# Shaping an antibody against McjB

We begin with an antibody Fv that sits across an arginine-rich patch of helices and loops. Its target is the microcin J25-processing protein McjB C-terminal domain-containing protein from Streptomycetaceae.

Here is the target: MSFPIVLPPAVHLRPRQFVLARSAGTLATRISASTPRLESALRRCLRGARRPSTVAEAEHAVLAVCTAHLRLGGTRACLPRSVAALLYCRAHGHAPALVLGIKPGTAQVHAWLEAEGRPAGEPSDPTRAYTPIVRYSPQENPKS

And here is the starting design: VH: EVQLLESGGDLIQPGGSLRLSCAASGVDLDDYDVSWVRQAPGKGLEWVSIILTTGGTHYADSVKGRFTISRDNSKNTLYLQMHSLRAEDTAVYYCARDDYYTDDDVWGKGTTVTVSS VL: DIVMTQSPSFLSASVGDRVTITCRASQGEEYDYAWYQQKPGKAPKLLIQAPTGSLSGVPSRFSGSGSGTEFTLTISSLQPEDFATYYCQQESFFSDTFGQGTKVEIK

This is the structural model for those sequences.
Amino acid sequence: MSFPIVLPPAVHLRPRQFVLARSAGTLATRISASTPRLESALRRCLRGARRPSTVAEAEHAVLAVCTAHLRLGGTRACLPRSVAALLYCRAHGHAPALVLGIKPGTAQVHAWLEAEGRPAGEPSDPTRAYTPIVRYSPQENPKS
Amino acid sequence: EVQLLESGGDLIQPGGSLRLSCAASGVDLDDYDVSWVRQAPGKGLEWVSIILTTGGTHYADSVKGRFTISRDNSKNTLYLQMHSLRAEDTAVYYCARDDYYTDDDVWGKGTTVTVSS
Amino acid sequence: DIVMTQSPSFLSASVGDRVTITCRASQGEEYDYAWYQQKPGKAPKLLIQAPTGSLSGVPSRFSGSGSGTEFTLTISSLQPEDFATYYCQQESFFSDTFGQGTKVEIK
Repeated sequence: MSFPIVLPPAVHLRPRQFVLARSAGTLATRISASTPRLESALRRCLRGARRPSTVAEAEHAVLAVCTAHLRLGGTRACLPRSVAALLYCRAHGHAPALVLGIKPGTAQVHAWLEAEGRPAGEPSDPTRAYTPIVRYSPQENPKS
Repeated sequence: EVQLLESGGDLIQPGGSLRLSCAASGVDLDDYDVSWVRQAPGKGLEWVSIILTTGGTHYADSVKGRFTISRDNSKNTLYLQMHSLRAEDTAVYYCARDDYYTDDDVWGKGTTVTVSS
Repeated sequence: DIVMTQSPSFLSASVGDRVTITCRASQGEEYDYAWYQQKPGKAPKLLIQAPTGSLSGVPSRFSGSGSGTEFTLTISSLQPEDFATYYCQQESFFSDTFGQGTKVEIK
């Protein structure tokens, strides 16, 4: 059984934020269900970002998509949640890193975001239980 | 540190065209929803238009079909293209950036458009 | 577009008074509202963005409340620097509509 994750607190979304977060959640669910294309979609999305996200931006994005798309807050939704928040950030010109980790000695996998060199949008530090195995990072090129 | 500076306001005859600019510094306008708001002399605030981070645009009914909001990412500049100007378009035009993350607003100083024959 | 109607349009008050300004929207929604302060010759300044908590740099004497189509701005103890014009705004996906304004002057 994977590490339990409680639903993040709801955040108020202004109307335009809600529409964006809802759309990101819907698209992320479709992308995450299409395993052969997930890596390609992530790399294309990350390549287009003008800068890395800050921790605060990544954390807000996680809360936003979970508020607008409630199923993304569930314990089994870590991948579509992380993808949705990445898409939300990307719509604002920035992106976090997306990390896949495995719990040692098991087949349990967890997905989370990182920004500024640390996990973002998780109830607790996932690296206490999971060893990172794949990392998708944005380009470090400055926007201008 | 974040600054917005409007320009392009002028005296123009009814039916004329004018393009306003809003140059930003200290921030990338592409990361925010950005608006035009106007204020006629001695009158209240009137929202004119907004361009969203997604590129979507919305307009007040009083300007639909006559005004176009746009931005040029390479110049970090917001534009309002105005056509078919009327006397009631006479106002100070502000650009404003809203930061949904901090709820911190930034306004320019405004540029004056006068439509008079 | 949504029509926002403020009352009163004009208010004369003394320093230390409790002041309440009301804004009504023409349509009932779960949209956000905001309150702005504008002093002569200056751009407006955001005071309240509901339902957010206190805004940085806004004195605690300013508070907002409301639901549905009715919103209020309360100044608990009016100060000399609070004499200004106040605007409500309702945000929707399609528009950001301002009320007509309330001028608050010293008695």

Antibody residues carry H: or L: for the heavy or light chain, and target residues have no prefix. Numbering runs sequentially along each chain. Every structure is a model, and every effect on binding is an estimate that no experiment has checked.

Acidic side chains meet the target's arginines throughout. H:Asp28, H:Asp30 and H:Asp31 pair with Arg50, and H:Asp31 also reaches Arg51. H:Asp98, H:Asp103 and L:Glu91 surround Arg14, while L:Glu91 and L:Asp96 engage Arg16. Meanwhile, H:Tyr100 rests against Gln17, and H:Tyr101 against Ala56 and His60.

Each design is built on the best design so far, and its substitutions carry forward only if the prediction improves.

## 1. H:D33I and H:Y100D

H:D33I replaces an aspartate that grazes Arg16, and H:Y100D replaces the tyrosine against Gln17. Predicted affinity is much lower than for the starting design. The antibody cannot be placed reliably, so we have no new contacts to read. Losing the aromatic surface may matter, but the two effects cannot be separated.

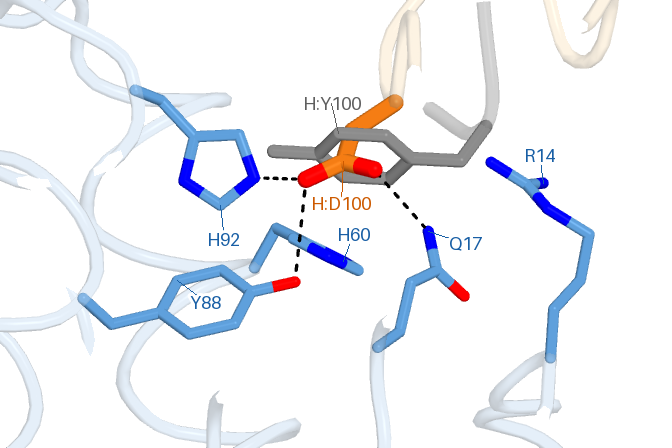
H:Y100D near Gln17, His60 and His92, with the old side chain gray, the new one orange and target residues blue. Throughout, dashed lines are the polar contacts of just the one model drawn; the discussion ignores those that don't recur across predictions.

## 2. H:D30Y, H:I50R and L:E91F

H:D30Y changes a salt-bridge partner of Arg50, H:I50R an isoleucine against Arg16, and L:E91F the glutamate bridging Arg14 and Arg16. The calculation strongly disfavors this design and yields no dependable complex. Removing acids and adding a positive charge probably suits these arginines poorly.

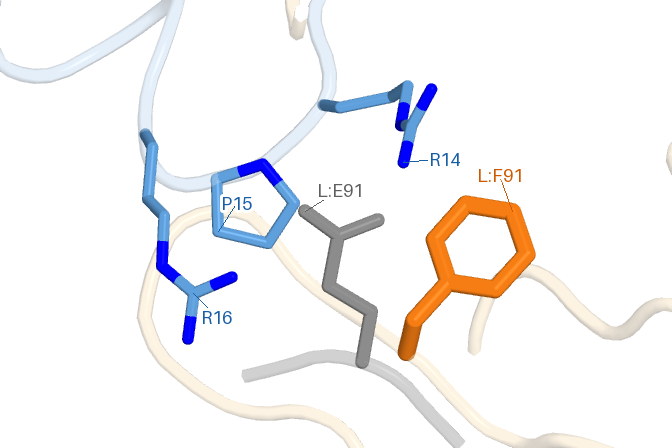
L:E91F beside Arg14, Pro15 and Arg16.

## 3. H:L52W, L:F93Y and L:F94L

H:L52W enlarges a leucine lying against Arg16. L:F93Y alters a residue that touches Val19 and Arg16, with a backbone hydrogen bond to the latter, and L:F94L replaces a ring that just brushes Arg16. The result is a far poorer predicted binder, of uncertain orientation. Crowding around Arg16 is one possible cause.

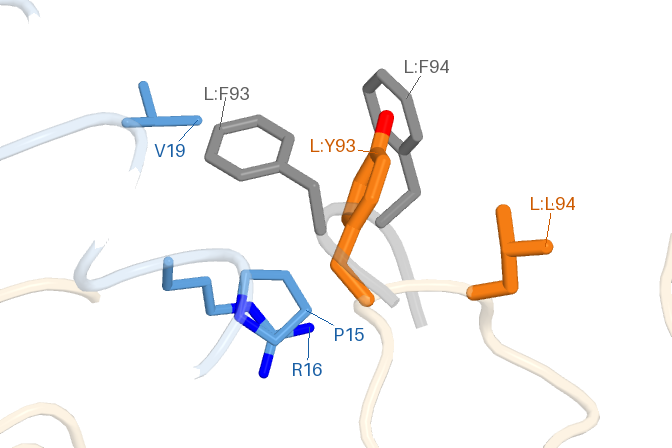
L:F93Y and L:F94L with Pro15, Arg16 and Val19.

## 4. H:L52F and L:F94I

H:L52F swaps the same Arg16-facing leucine for phenylalanine, while L:F94I changes the ring at that arginine's edge. This design is predicted to bind much worse, and its contacts are unresolved. Like design 3, it adds a ring at H:52 and removes one at L:94, so either change could be responsible.

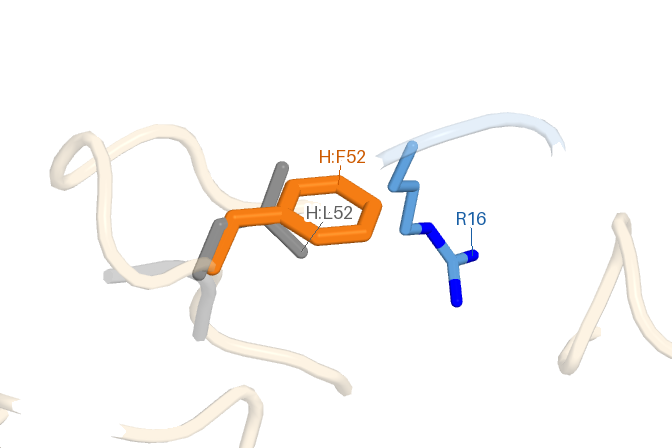
H:L52F next to Arg16.

## 5. L:A50G and L:E91P

L:A50G trims an alanine that skims His12. L:E91P replaces the glutamate that lies against Pro15 and pairs with Arg14 and Arg16. Together they are predicted to be very harmful, leaving no trustworthy arrangement. Proline cannot make those salt bridges, and both substitutions could alter loop shape.

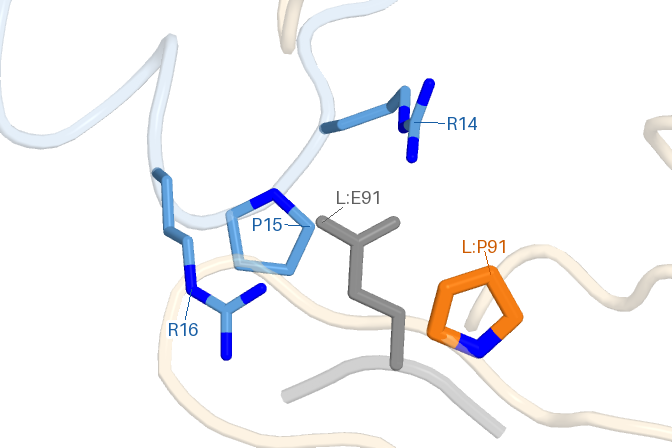
L:E91P with Arg14, Pro15 and Arg16.

## 6. H:D33E and H:Y100W

H:D33E lengthens the acid at the fringe of Arg16, and H:Y100W enlarges the ring against Gln17. Predicted affinity is far lower, and the starting design remains the best design so far. No reliable structure explains why, but keeping an acid acidic and a ring aromatic is not enough here.

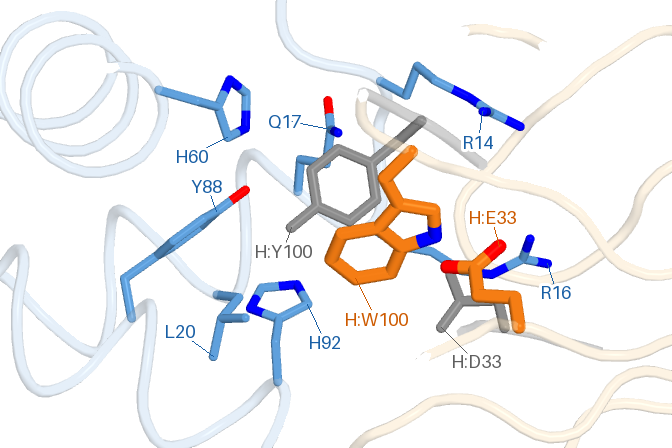
H:Y100W and H:D33E among Arg16, Gln17, His60 and His92.

## 7. H:Y101V and H:D103N

H:Y101V shrinks the tyrosine against Ala56 and His60, and H:D103N neutralizes a salt-bridge partner of Arg14. This design is predicted to bind better, and both substitutions carry forward.

H:Val101 meets Glu57 and His60, while H:Asn103 holds Arg14 through a hydrogen bond. H:Tyr100 trades its packing against Gln17 for a backbone hydrogen bond and gains a hydrogen bond to His94. A smaller neighbor may let it settle differently, though neither substitution is tested alone.

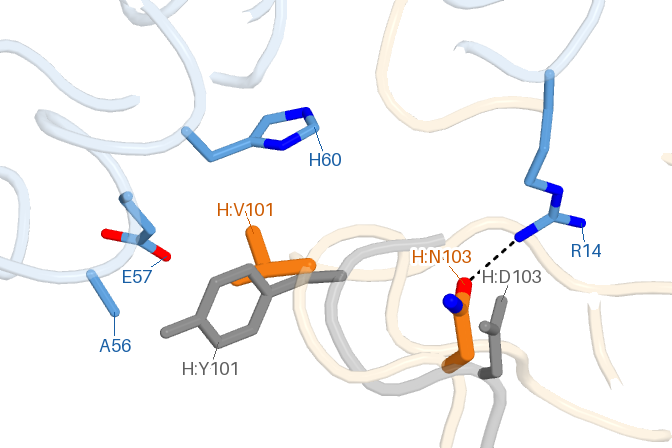
H:Y101V and H:D103N with Arg14, Ala56, Glu57 and His60.

## 8. H:Y100A and L:D96R

H:Y100A cuts back the tyrosine that now contacts Gln17, His60, His92 and His94. L:D96R reverses a charge paired with Arg16. Compared with design 7, this is a much poorer predicted binder, with no clear docking position. Likely it suffers from the missing ring, repulsion from Arg16, or both.

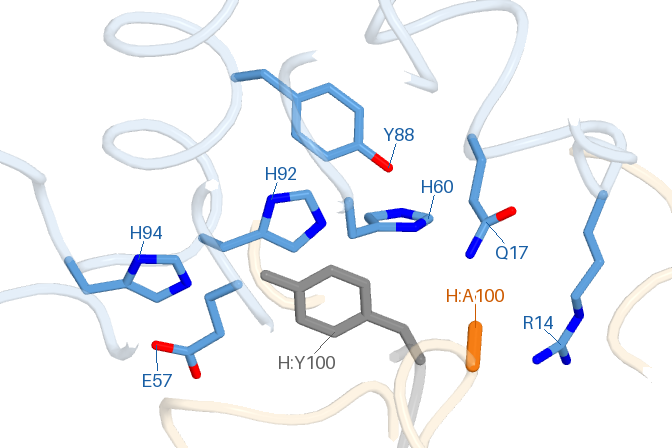
H:Y100A amid Gln17, His60, His92 and His94.

## 9. H:D98Y and L:E91Q

H:D98Y replaces an acid paired with Arg14, and L:E91Q turns the acid shared by Arg14 and Arg16 into an amide. The pair is strongly disfavored by the calculation, and the interface is undefined. Glutamine keeps roughly glutamate's shape, which points toward lost charge, although the tyrosine's bulk could also be the trouble.

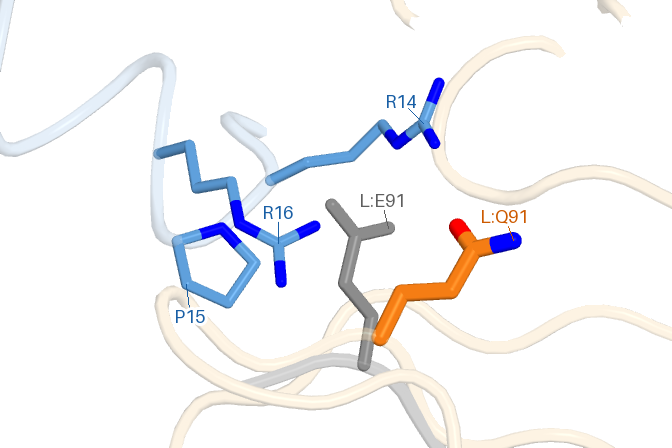
L:E91Q alongside Arg14, Pro15 and Arg16.

## 10. L:Y31L, L:D32S and L:F94E

L:Y31L replaces a tyrosine with a backbone hydrogen bond to His12, L:D32S an aspartate against Pro15, and L:F94E the ring that grazes Arg16. Predicted affinity is higher, making this the best design so far.

L:Leu31 has no lasting target contact, L:Ser32 only brushes Leu13, Arg14 and Pro15, and L:Glu94 stays marginal to Arg16. These contacts do not explain the gain. We do learn that L:94 need not be aromatic in this setting.

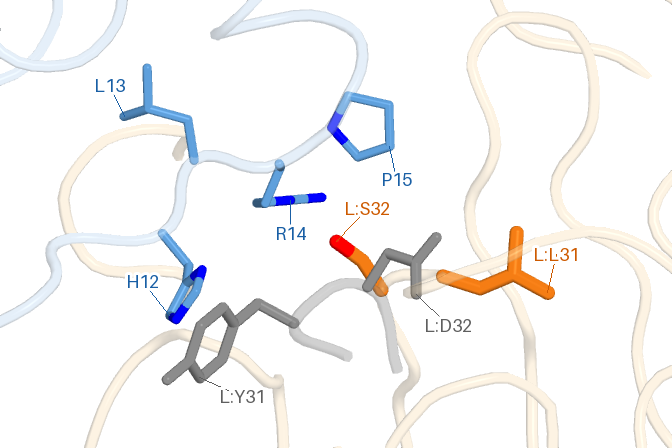
L:D32S and L:Y31L beside His12, Leu13, Arg14 and Pro15.

## 11. L:E30I and L:F93V

L:E30I changes a glutamate with no persistent target contact, and L:F93V shrinks the phenylalanine against Arg16 and Val19. The pair is predicted to be harmless but no real help, so we keep design 10. L:Val93 leans on Pro15 instead and retains the backbone hydrogen bond to Arg16, while H:Tyr100 goes back to packing against Gln17 in place of its hydrogen bond. The exchanges may roughly cancel.

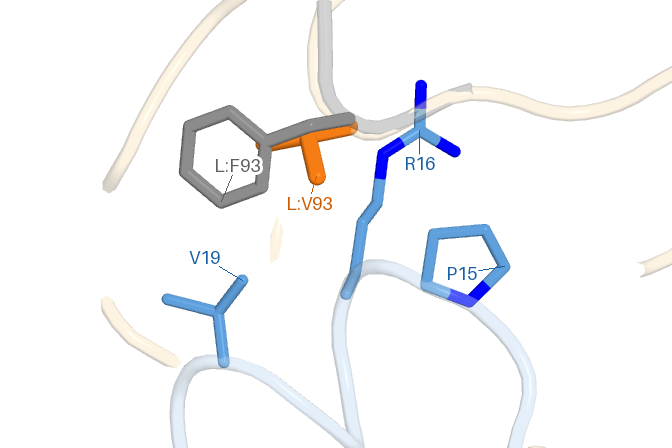
L:F93V with Pro15, Arg16 and Val19.

## 12. L:E30I, L:G53I and L:F93V

L:E30I and L:G53I alter residues that make no consistent contact, while L:F93V again removes the ring from Arg16 and Val19. Predicted affinity is about unchanged, and design 10 stays. The valine behaves as before, and L:Ile53 reaches His12. Comparison with design 11 suggests that this added contact is worth little.

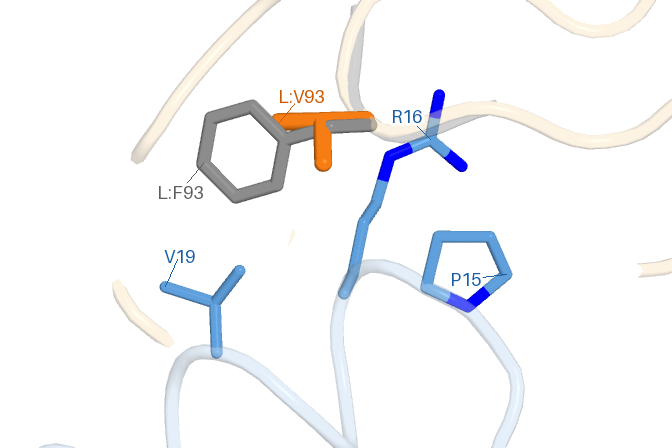
L:F93V near Pro15, Arg16 and Val19.

## 13. H:H58L, H:D105Q and L:F93V

H:H58L replaces a histidine that skims Arg16, H:D105Q an acid without a stable target partner, and L:F93V the ring against Arg16 and Val19. The calculation favors this design over design 10, and all three substitutions carry forward.

H:Leu58 and L:Glu91 now rest against Arg16, L:Ser95 adds a backbone hydrogen bond to it, and L:Val93 meets Pro15. A snugger fit around Arg16 is a plausible reason. Since the earlier valine designs are neutral, the heavy-chain changes may contribute, but none is isolated.

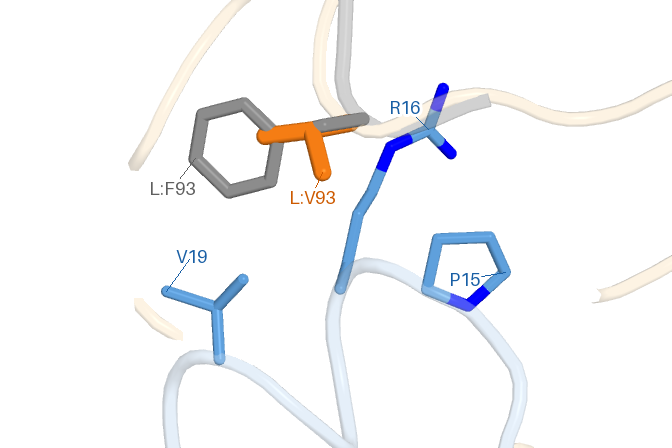
L:F93V beside Pro15, Arg16 and Val19.

## 14. H:D98G, H:Y100G and L:S32R

H:D98G removes an acid paired with Arg14, H:Y100G removes the ring against His60 and His92, and L:S32R replaces a serine now touching Arg14 and Pro15. The design is predicted to bind far worse than design 13, with no credible placement. Lost contacts, a floppier loop and repulsion from Arg14 could each contribute.

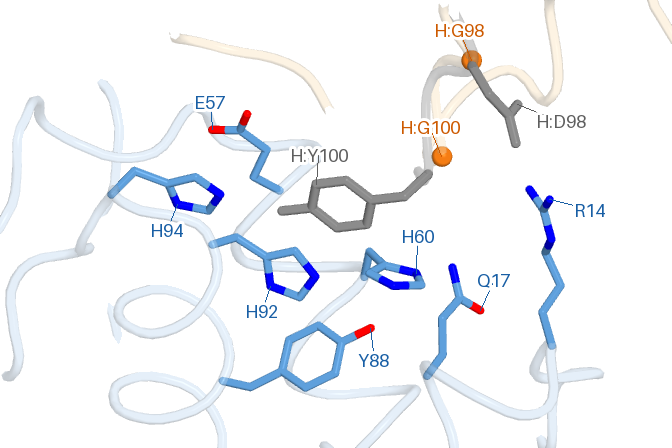
H:Y100G and H:D98G with Arg14, Gln17, His60 and His92.

## 15. H:L52E and H:G56L

H:L52E puts an acid in place of the leucine against Arg16, and H:G56L adds a side chain where glycine makes no regular contact. They are predicted to be helpful, and this becomes the best design so far.

H:Glu52 keeps the packing and adds a salt bridge to Arg16, which H:Leu56 only grazes. H:Thr54 gains contact with His92, while L:Val93 and L:Ser95 lose their backbone hydrogen bonds to Arg16. A flexible acid plausibly suits this arginine better than the rings tried at H:52, though the gain belongs to the pair.

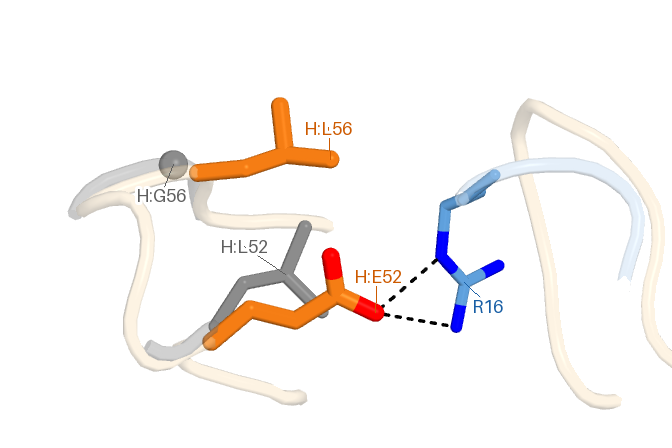
H:L52E and H:G56L around Arg16.

## 16. H:D28T and L:P51T

H:D28T replaces an acid paired with Arg50, and L:P51T a proline against His12 and Leu13. Predicted binding is about the same, so design 15 stays. H:Thr28 loses hold of the target, while L:Thr51 keeps the proline's contacts and adds Arg14. Either that salt bridge matters little or the new contact offsets its loss.

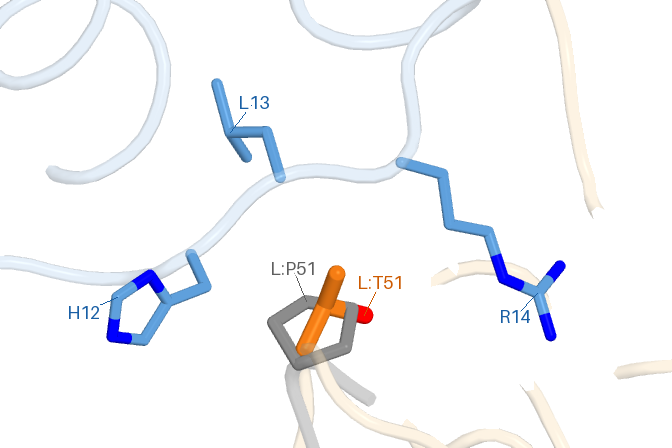
L:P51T with His12, Leu13 and Arg14.

## 17. H:D31Y and H:T53R

H:D31Y replaces the acid bridging Arg50 and Arg51, and H:T53R a threonine that touches and hydrogen-bonds to His92. Predicted affinity is lower, and neither is kept.

H:Tyr31 lies against Arg51 without the salt bridges. H:Arg53 still touches His92 and bonds to its backbone, but brings positive charge near Arg50, which also loses its H:Asp28 salt bridge and H:Asp30 packing. A poorer charge match is the likely cause.

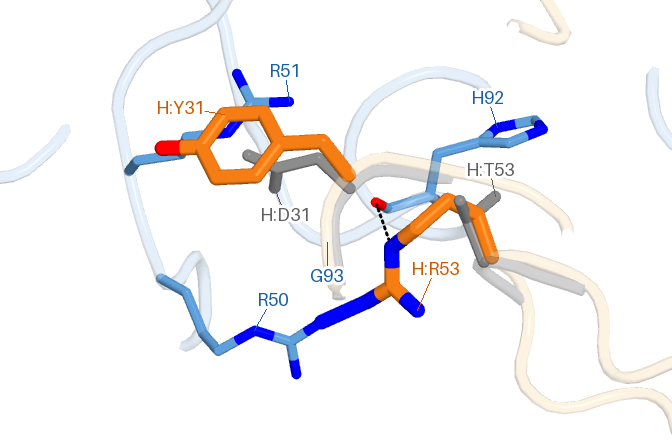
H:T53R and H:D31Y near Arg50, Arg51 and His92.

## What the target asks of a binder

The best overall is design 15, predicted to bind far better than the start. It carries H:L52E, H:G56L, H:H58L, H:Y101V, H:D103N and H:D105Q, together with L:Y31L, L:D32S, L:F93V and L:F94E.

Here is its sequence: VH: EVQLLESGGDLIQPGGSLRLSCAASGVDLDDYDVSWVRQAPGKGLEWVSIIETTGLTLYADSVKGRFTISRDNSKNTLYLQMHSLRAEDTAVYYCARDDYVTNDQVWGKGTTVTVSS VL: DIVMTQSPSFLSASVGDRVTITCRASQGEELSYAWYQQKPGKAPKLLIQAPTGSLSGVPSRFSGSGSGTEFTLTISSLQPEDFATYYCQQESVESDTFGQGTKVEIK

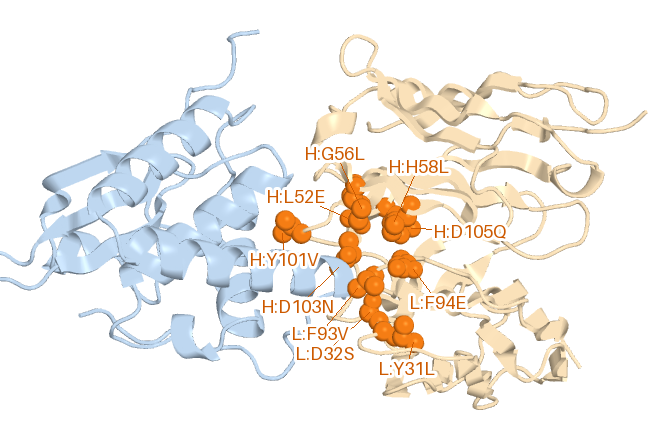
The final complex, with the target pale blue, the binder pale orange and side chains that differ from the start as orange spheres.

Above all, the predictions favor acids facing the arginines: H:Asp98 and L:Glu91 at Arg14; H:Glu52, L:Glu91 and L:Asp96 at Arg16; and H:Asp30 and H:Asp31 at the loop bearing Arg50 and Arg51. Not every salt bridge seems necessary, since neutral polar residues are tolerated at H:103 and H:28.

They also favor tyrosine at H:100, packing and hydrogen-bonding among the target's histidines, with modest side chains filling in elsewhere: valine at H:101 and L:93, leucine at H:58 and threonines beside His92.

Because the substitutions come in groups, these preferences are inferences. With that caution, the calculations advise against replacing H:Tyr100 or L:Glu91, putting a bulky ring at H:52, stripping the other central acids, or bringing positive charge close to Arg14, Arg16 or Arg50.